Student: The target is a RelA/SpoT domain-containing protein from the Parcubacteria group: MLHSNKRKEVYDAKNPHTLYRNRIQCSINILANEIRAIAEKISHNPQVTPRVKNIEALRRKMRFYKTHNVSRINDVYGIRVLVASVSEVYAILERITKAFHGYLEHDYIANPKTRPNDPALEGKVLRLLQFIAYRNGVPFEIQITTYEFHAMNELLHEAYHKRKYDGLE

The starting nanobody, numbered sequentially rather than by an antibody scheme, is: QVQLVESGGGLVQAGGSLRLSCAASGFSISSFVMYWYRQAPGKEREWVAAINKNGNSAEYADSVKGRFTISRDNAKNTVYLQMNSLKPEDTAVYYCYVVLRGAYWGQGTQVTVSA

Predicted structure:
């Protein structure tokens, strides 16, 4: 039986993909600070959290695309912005569209994402904005939503993730 | 009052072309990134194209790259979408979109591409 992904990441510290991921993590922290500065002009208590896809998921994507270039994978790097209200979400988005080269991929606040063909997820919707930004040719995803929507989104994600793990036993 | 009005949709045979217009009122588009989206029946609304405020940089969804061109005329407060080499898969309601302090959508214009 395969060991957990956590052990693979630890034992692969000298792996070229791990080194590349660590370099990108430093860059994403810098970008998160830029986005936090924008959000603080609009919101009193923004929560801005950088994240990077784990090393095993990154390897899977690189093999699938037959690529040596991580920058061809749009969802490797993300920054989540949480604020108190939808009006703050859109005010921050407006500043993001002016400050970063990129495009708004999805407005799931105006048009929430549903999964009508999955009974376990019936009535649950995803509510967030997804903006794809670029820095030095490297894409990263900026997610913007409210604390309330984020709590609901996390319940949906846990339900989906649990089913996926149960299927992989 | 912010308003976006799309026009130029219609029925066209595969391989044909259409040009959509989005006339904006209640604000000047010159300060904002402008977007086109589309929604086919039973599908999610999806991003198609974006153009920066001065018109010198545009981005496109992979499904339309090389066939569609977004442009703007800030003096006429209007955004365009030139659609060439149309396919049946391009059949959708096309929406103009802007972010000010909220999301503003046009009413949409229907594009139907027959085989």
């Amino acid at each position: 039986m395969l060991h957990s992904n956590k052990r693979k990441e630890v034992y692969d510290a000298k792996n070229p993909h791990t080194l590349y991921r660590n370099r990108i993590q430093c860059s994403i922290n810098i970008l998160a600070n830029e986005i936090r500065a924008i959000a603080e002009k609009i919101s009193h208590n923004p929560q801005v959290t950088p994240r990077v896809k784990n090393i095993e998921a990154l390897r899977r994507k690189m093999r699938f695309y037959k690529t040596h270039n991580v920058s061809r994978i749009n969802d490797v790097y993300g920054i989540r912005v949480l604020v108190a209200s939808v009006s703050e979400v859109y005010a921050i988005l407006e500043r993001i569209t002016k400050a970063f080269h990129g495009y708004l991929e999805h407005d799931y606040i105006a048009n929430p994402k549903t999964r009508p063909n999955d009974p376990a997820l019936e009535g649950k919707v995803l509510r967030l904005l997804q903006f794809i930004a670029y820095r030095n040719g490297v894409p990263f995803e900026i997610q913007i939503t409210t604390y309330e929507f984020h709590a609901m989104n996390e319940l949906l994600h846990e339900a989906y993730h649990k089913r996926k793990y149960d299927g992989l036993e | 009052q912010v308003q976006l009005v799309e026009s130029g949709g219609g029925l066209v045979q595969a391989g044909g072309s259409l040009r959509l217009s989005c006339a904006a009122s209640g604000f000047s588009i010159s300060s904002f990134v402008m977007y086109w989206y589309r929604q086919a029946p039973g599908k999610e609304r999806e991003w198609v194209a974006a153009i920066n405020k001065n018109g010198n940089s545009a981005e496109y969804a992979d499904s339309v790259k090389g066939r569609f061109t977004i442009s703007r005329d800030n003096a006429k407060n209007t955004v365009y979408l030139q659609m060439n080499s149309l396919k049946p898969e391009d059949t959708a309601v096309y929406y103009c979109y802007v972010v000010l302090r909220g999301a503003y959508w046009g009413q949409g214009t229907q594009v139907t591409v027959s085989a």

All structures and binding effects here are computed, not measured.

The first candidate is V33Q+A103P. Binder Val33 in CDR1 grazes target Thr97, and binder Ala103 in CDR3 rests against target Tyr90. Is this a gain-of-affinity pair?

Tutor: Yes, predicted affinity improves, so it becomes the parent for further replacements. Gln33 hydrogen-bonds to the target's Gly102 backbone, while Pro103 keeps the Tyr90 contact and may stiffen the loop. Binder Tyr35 also gains a hydrogen bond to the target's Leu104 backbone, and binder Glu59 meets target Tyr103. Either replacement could be responsible.

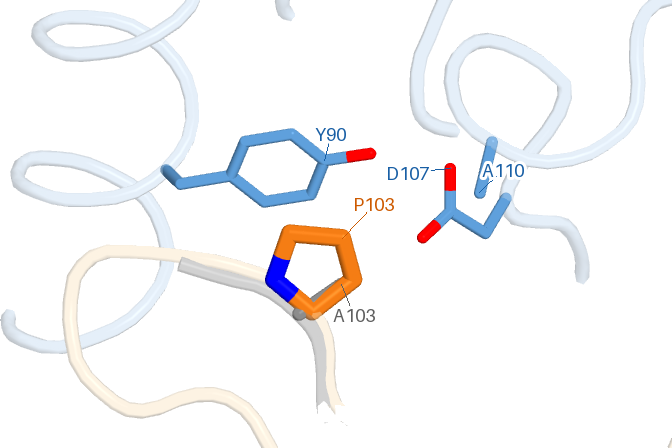
A103P beside target Tyr90, Asp107 and Ala110, with the old side chain gray, the new one orange and target residues blue. The close-ups each come from a single predicted structure, whose polar contacts are dashed; the description keeps to bonds found in a majority of the models.

Student: Q33A removes the side chain bonded to target Gly102. Is it tolerated without loss of affinity?

Tutor: Yes, predicted affinity is about unchanged, and the parent stays. Ala33 makes no lasting contact, and binder Tyr35 loses its backbone bond too. Those bonds seem dispensable, which suggests Pro103 mattered more in the earlier gain.

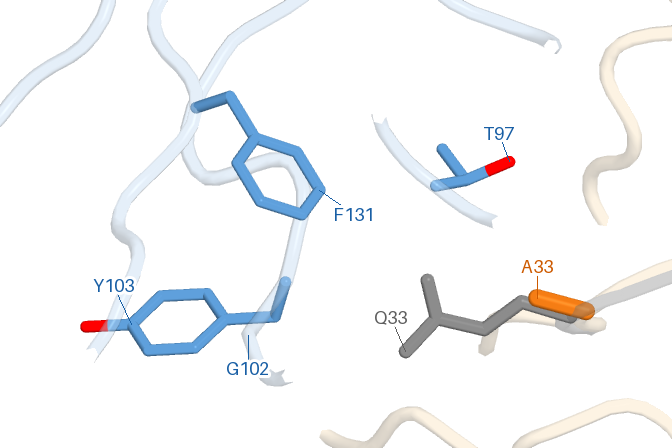
Q33A with target Thr97, Gly102, Tyr103 and Phe131.

Student: Phe32 in CDR1 lies against target Glu94 and Lys98, and Ala50 in CDR2 brushes target Tyr103. How would F32W+A50Y change the interaction?

Tutor: It would weaken it greatly, by prediction, leaving no reliable binding arrangement. Both side chains grow, so crowding is plausible, but neither can be singled out.

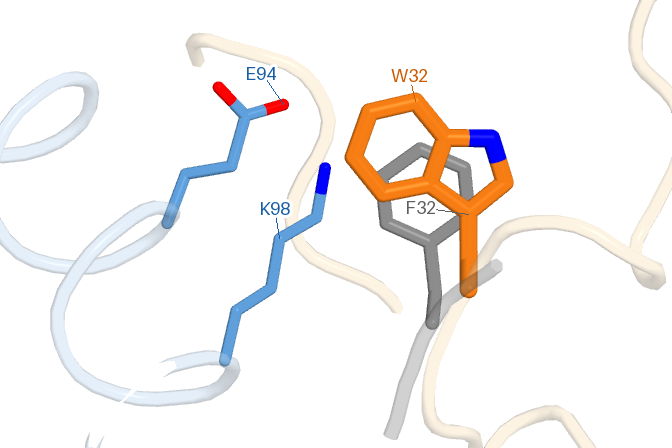
F32W with target Glu94 and Lys98.

Student: Explain briefly how Q33V+P103S changes binding. Gln33 bonds to target Gly102, and Pro103 sits against target Tyr90.

Tutor: It sharply erodes predicted binding, and the complex becomes uncertain. The starting design managed with Val33, so I suspect the polar, more flexible Ser103, though it isn't tested alone.

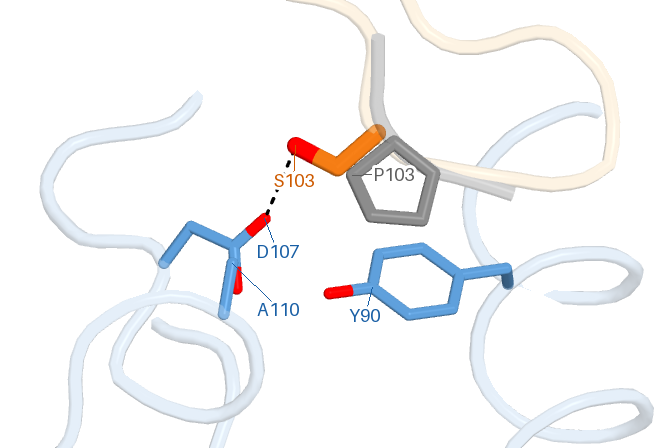
P103S with target Tyr90, Asp107 and Ala110.

Student: Val99 in CDR3 nestles against Tyr90, Leu93 and Glu94 on a target helix. If V99W were the only difference from the parent, would binding remain the same?

Tutor: No, it is predicted to fall steeply, with no dependable fit. Tryptophan is probably too large for the space valine fills.

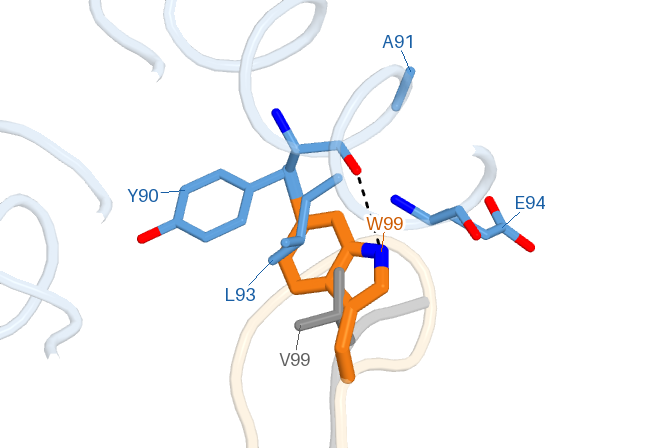
V99W with target Tyr90, Ala91, Leu93 and Glu94.

Student: Binder Tyr97 in CDR3 contacts target Leu104 and Asp107, hydrogen-bonding to the latter. Is Y97R a gain-of-affinity replacement?

Tutor: No, it greatly reduces predicted affinity, and the nanobody has no clear placement. Arginine could in principle pair with aspartate, but it likely cannot replace a flat ring against leucine.

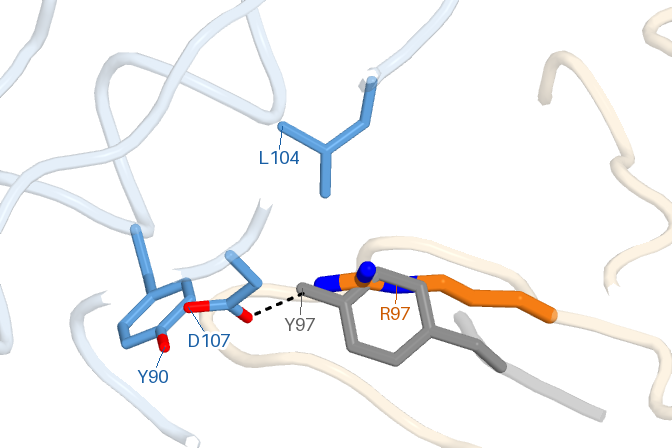
Y97R with target Tyr90, Leu104 and Asp107.

Student: Y97A+V99W alters both the tyrosine on target Leu104 and Asp107 and the valine on the helix. Is that tolerated?

Tutor: No, much of the predicted affinity is lost, along with any definite arrangement. Shrinking residue 97 doesn't rescue Trp99, which was already damaging alone.

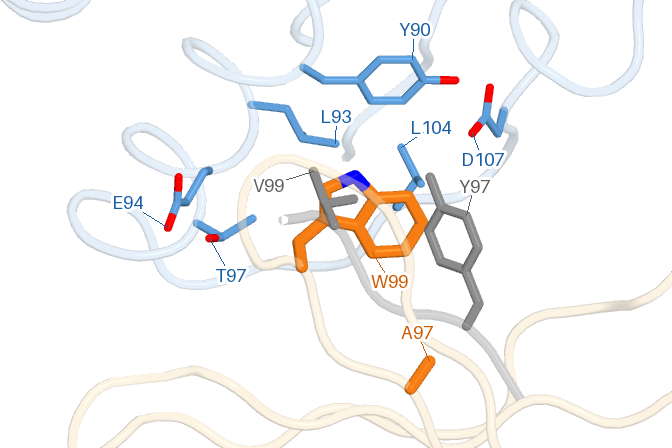
Y97A+V99W with target Tyr90, Leu93, Glu94, Thr97, Leu104 and Asp107.

Student: Arg101 in CDR3 only skims target Ser87, Tyr90, Ala91 and Glu94. How would R101Y change the interaction?

Tutor: It would weaken it severely in the prediction, which settles on no convincing complex. Such light contacts don't explain that, though positive charge near Glu94 may matter.

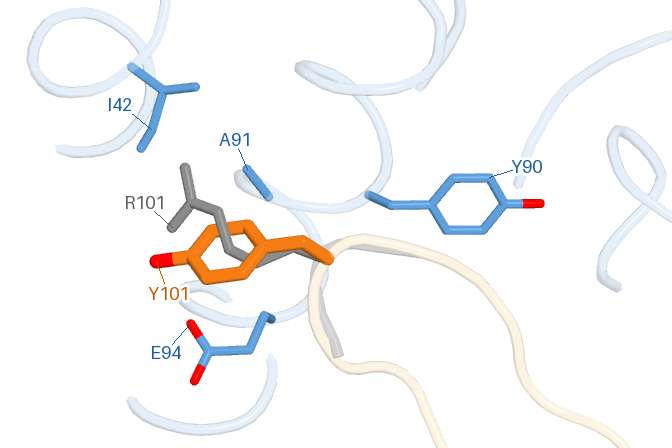
R101Y with target Ile42, Tyr90, Ala91 and Glu94.

Student: Back at the valine against target Tyr90, Leu93 and Glu94, what does V99H do to binding?

Tutor: It badly erodes predicted binding, and no trustworthy fit emerges. Histidine is smaller than tryptophan but still larger and more polar than valine. Both results suggest a tight, nonpolar site.

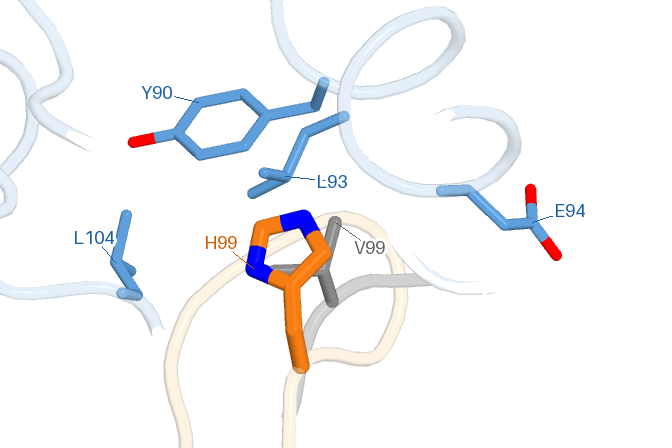
V99H with target Tyr90, Leu93, Glu94 and Leu104.

Student: Leu100 in CDR3 hardly reaches target Glu94. With L100N as the only difference, would binding remain the same?

Tutor: No, it is predicted to increase, and this becomes the parent. Asn100 touches Glu94 just as lightly, so contacts don't explain the gain. Perhaps asparagine suits the loop's shape or solvent exposure better.

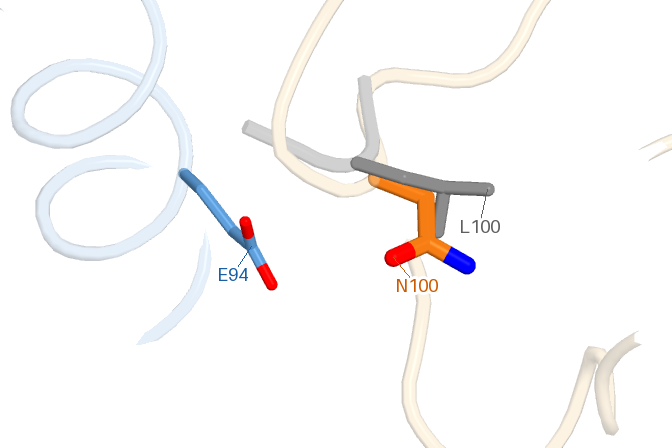
L100N with target Glu94.

Student: Tyr35 in CDR1 lies on target Tyr103 and Leu104, bonding to the Leu104 backbone, while binder Tyr97 holds Leu104 and Asp107. Is Y35S+Y97F a gain-of-affinity pair?

Tutor: No, predicted affinity drops drastically, without a credible complex. Ser35 gives up a ring, and Phe97 lacks the hydroxyl for bonding to Asp107. Either loss might be enough.

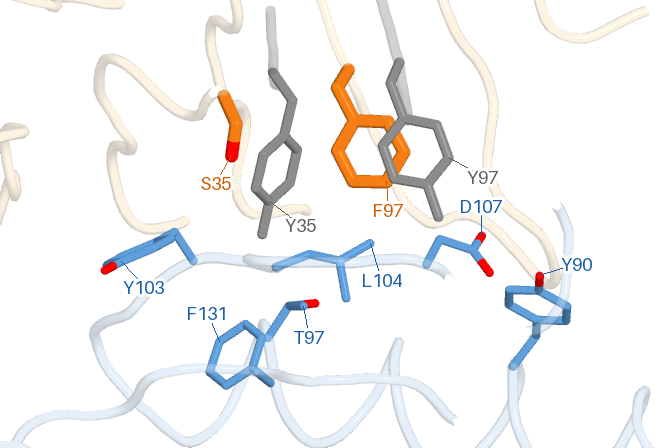
Y35S+Y97F with target Tyr90, Thr97, Tyr103, Leu104, Asp107 and Phe131.

Student: Glu59 in CDR2 leans on target Tyr103, and binder Tyr97 again meets Leu104 and Asp107. Is E59F+Y97D tolerated?

Tutor: No, the predicted loss is large, and the placement is uncertain. Asp97 would remove the ring and put negative charge near target Asp107, a likely penalty, but Phe59's share is unknown.

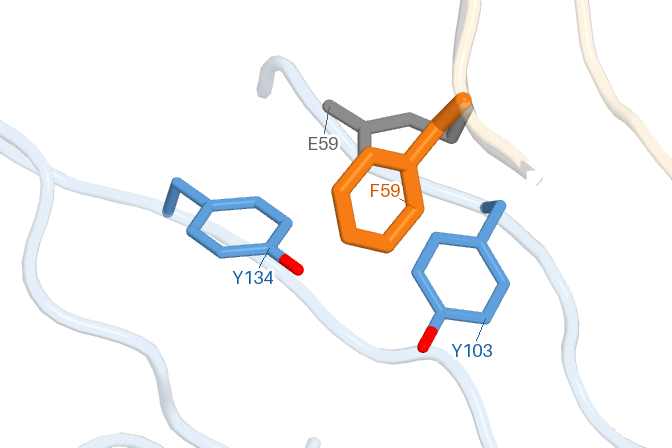
E59F, overlaid on the parent's pose, with target Tyr103 and Tyr134.

Student: Binder Asn100 grazes target Glu94, and Pro103 rests on target Tyr90. How would N100E+P103K change the interaction?

Tutor: It would be expected to weaken it greatly, with no reliable fit remaining. Glu100 might repel Glu94, and the long, charged Lys103 might sit poorly where proline did. Their effects can't be separated.

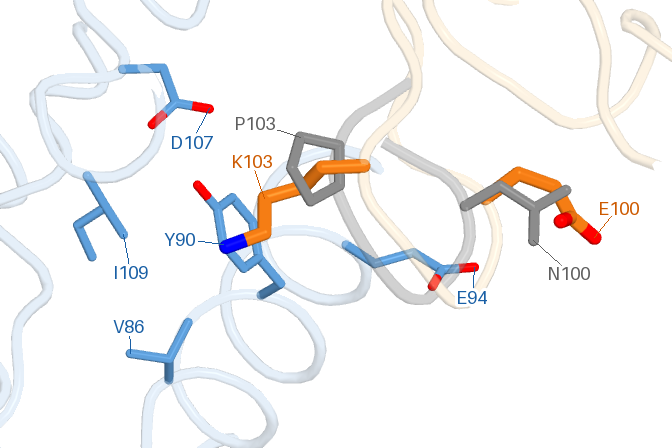
N100E+P103K, overlaid on the parent's pose, with target Val86, Tyr90, Glu94, Asp107 and Ile109.

Student: Ser31 in CDR1 brushes target Lys98, and the binder's Gly102 in CDR3 brushes target Tyr90. Briefly, how does S31Y+G102I change binding?

Tutor: It erodes predicted binding, though less drastically. Tyr31 still only brushes Lys98, and Ile102 has no persistent contact. The extra bulk adds no packing, and losing glycine may strain the loop.

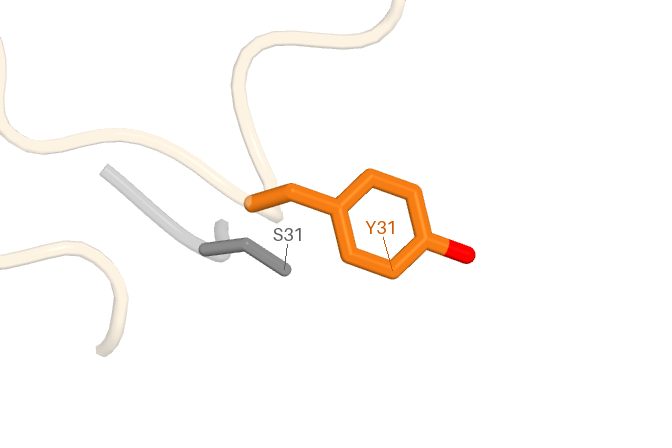
S31Y, with no target residue close enough to draw.

Student: Binder Tyr35 packs against target Tyr103 and Leu104 and bonds to that backbone, while Pro103 contacts target Tyr90. With only Y35T+P103R changed, would binding remain the same?

Tutor: No, it is predicted to decrease sharply, leaving the complex poorly defined. This echoes the earlier pairs that shrink residue 35 or make residue 103 polar, but again neither replacement is isolated.

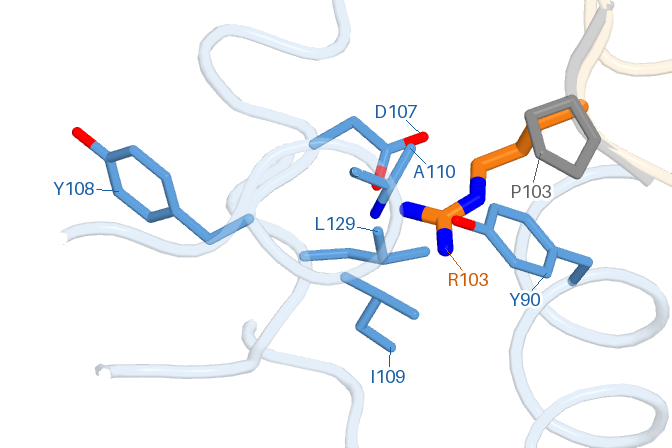
P103R, overlaid on the parent's pose, with target Tyr90, Asp107, Tyr108, Ile109, Ala110 and Leu129.

Student: In this parent, binder Phe32 only grazes target Glu94, and Lys53 in CDR2 has no lasting target contact. Is F32H+K53W a gain-of-affinity pair?

Tutor: Yes, predicted affinity improves, and both replacements are kept. His32 still grazes Glu94, but Trp53 now lies against target Lys98, and binder Gln33 gains packing against target Thr97. A broad ring along lysine's hydrocarbon stretch, replacing a like charge, could explain the gain, although His32 may contribute.

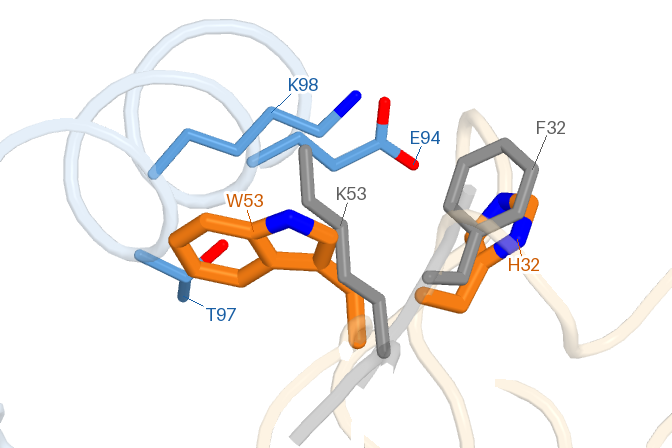
F32H+K53W with target Glu94, Thr97 and Lys98.

Student: Which design is best overall?

Tutor: That last candidate, carrying F32H+V33Q+K53W+L100N+A103P. It is predicted to bind far better than the start, with a confidently modelled interface: QVQLVESGGGLVQAGGSLRLSCAASGFSISSHQMYWYRQAPGKEREWVAAINWNGNSAEYADSVKGRFTISRDNAKNTVYLQMNSLKPEDTAVYYCYVVNRGPYWGQGTQVTVSA

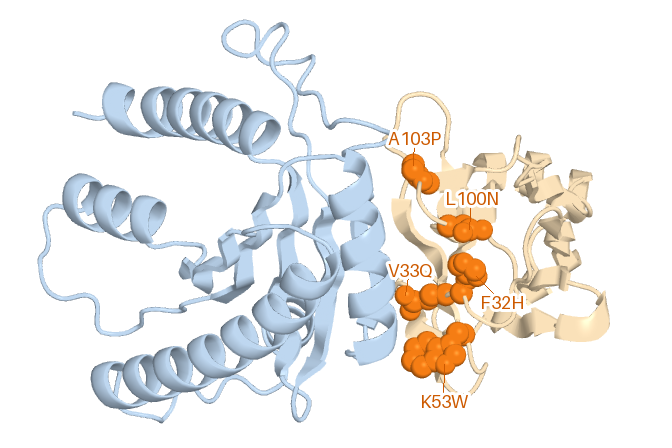
The final complex, with the target pale blue, the binder pale orange and side chains that differ from the start as orange spheres.

Student: What does this target want from a binder?

Tutor: Along the target's helix, the predictions favor compact, nonpolar side chains: binder Val99 against Tyr90, Leu93 and Glu94, and Pro103 against Tyr90 and Ala110. Binder Arg101 bonds to Glu94 through its backbone and is worth keeping, as is the small, polar Asn100. Trp53 offers a ring to target Lys98.

Along the target's strand, they favor aromatics, especially those that can hydrogen-bond. Binder Tyr35 and framework Tyr37 bond to the Leu104 backbone, Tyr97 covers Leu104 and bonds to Asp107, and framework Trp47 lies on target Tyr103 and Glu105. Binder Glu59 bonds to target His101, and Glu44 forms a salt bridge with target Lys113. Positions 37, 44 and 47 are never varied, so their roles rest on structure alone.

The predictions argue against large rings at binder position 99, replacing Tyr97, and tyrosine at 101. Less certainly, since the evidence comes from pairs, they discourage shrinking Tyr35 or putting polar or charged residues at 103.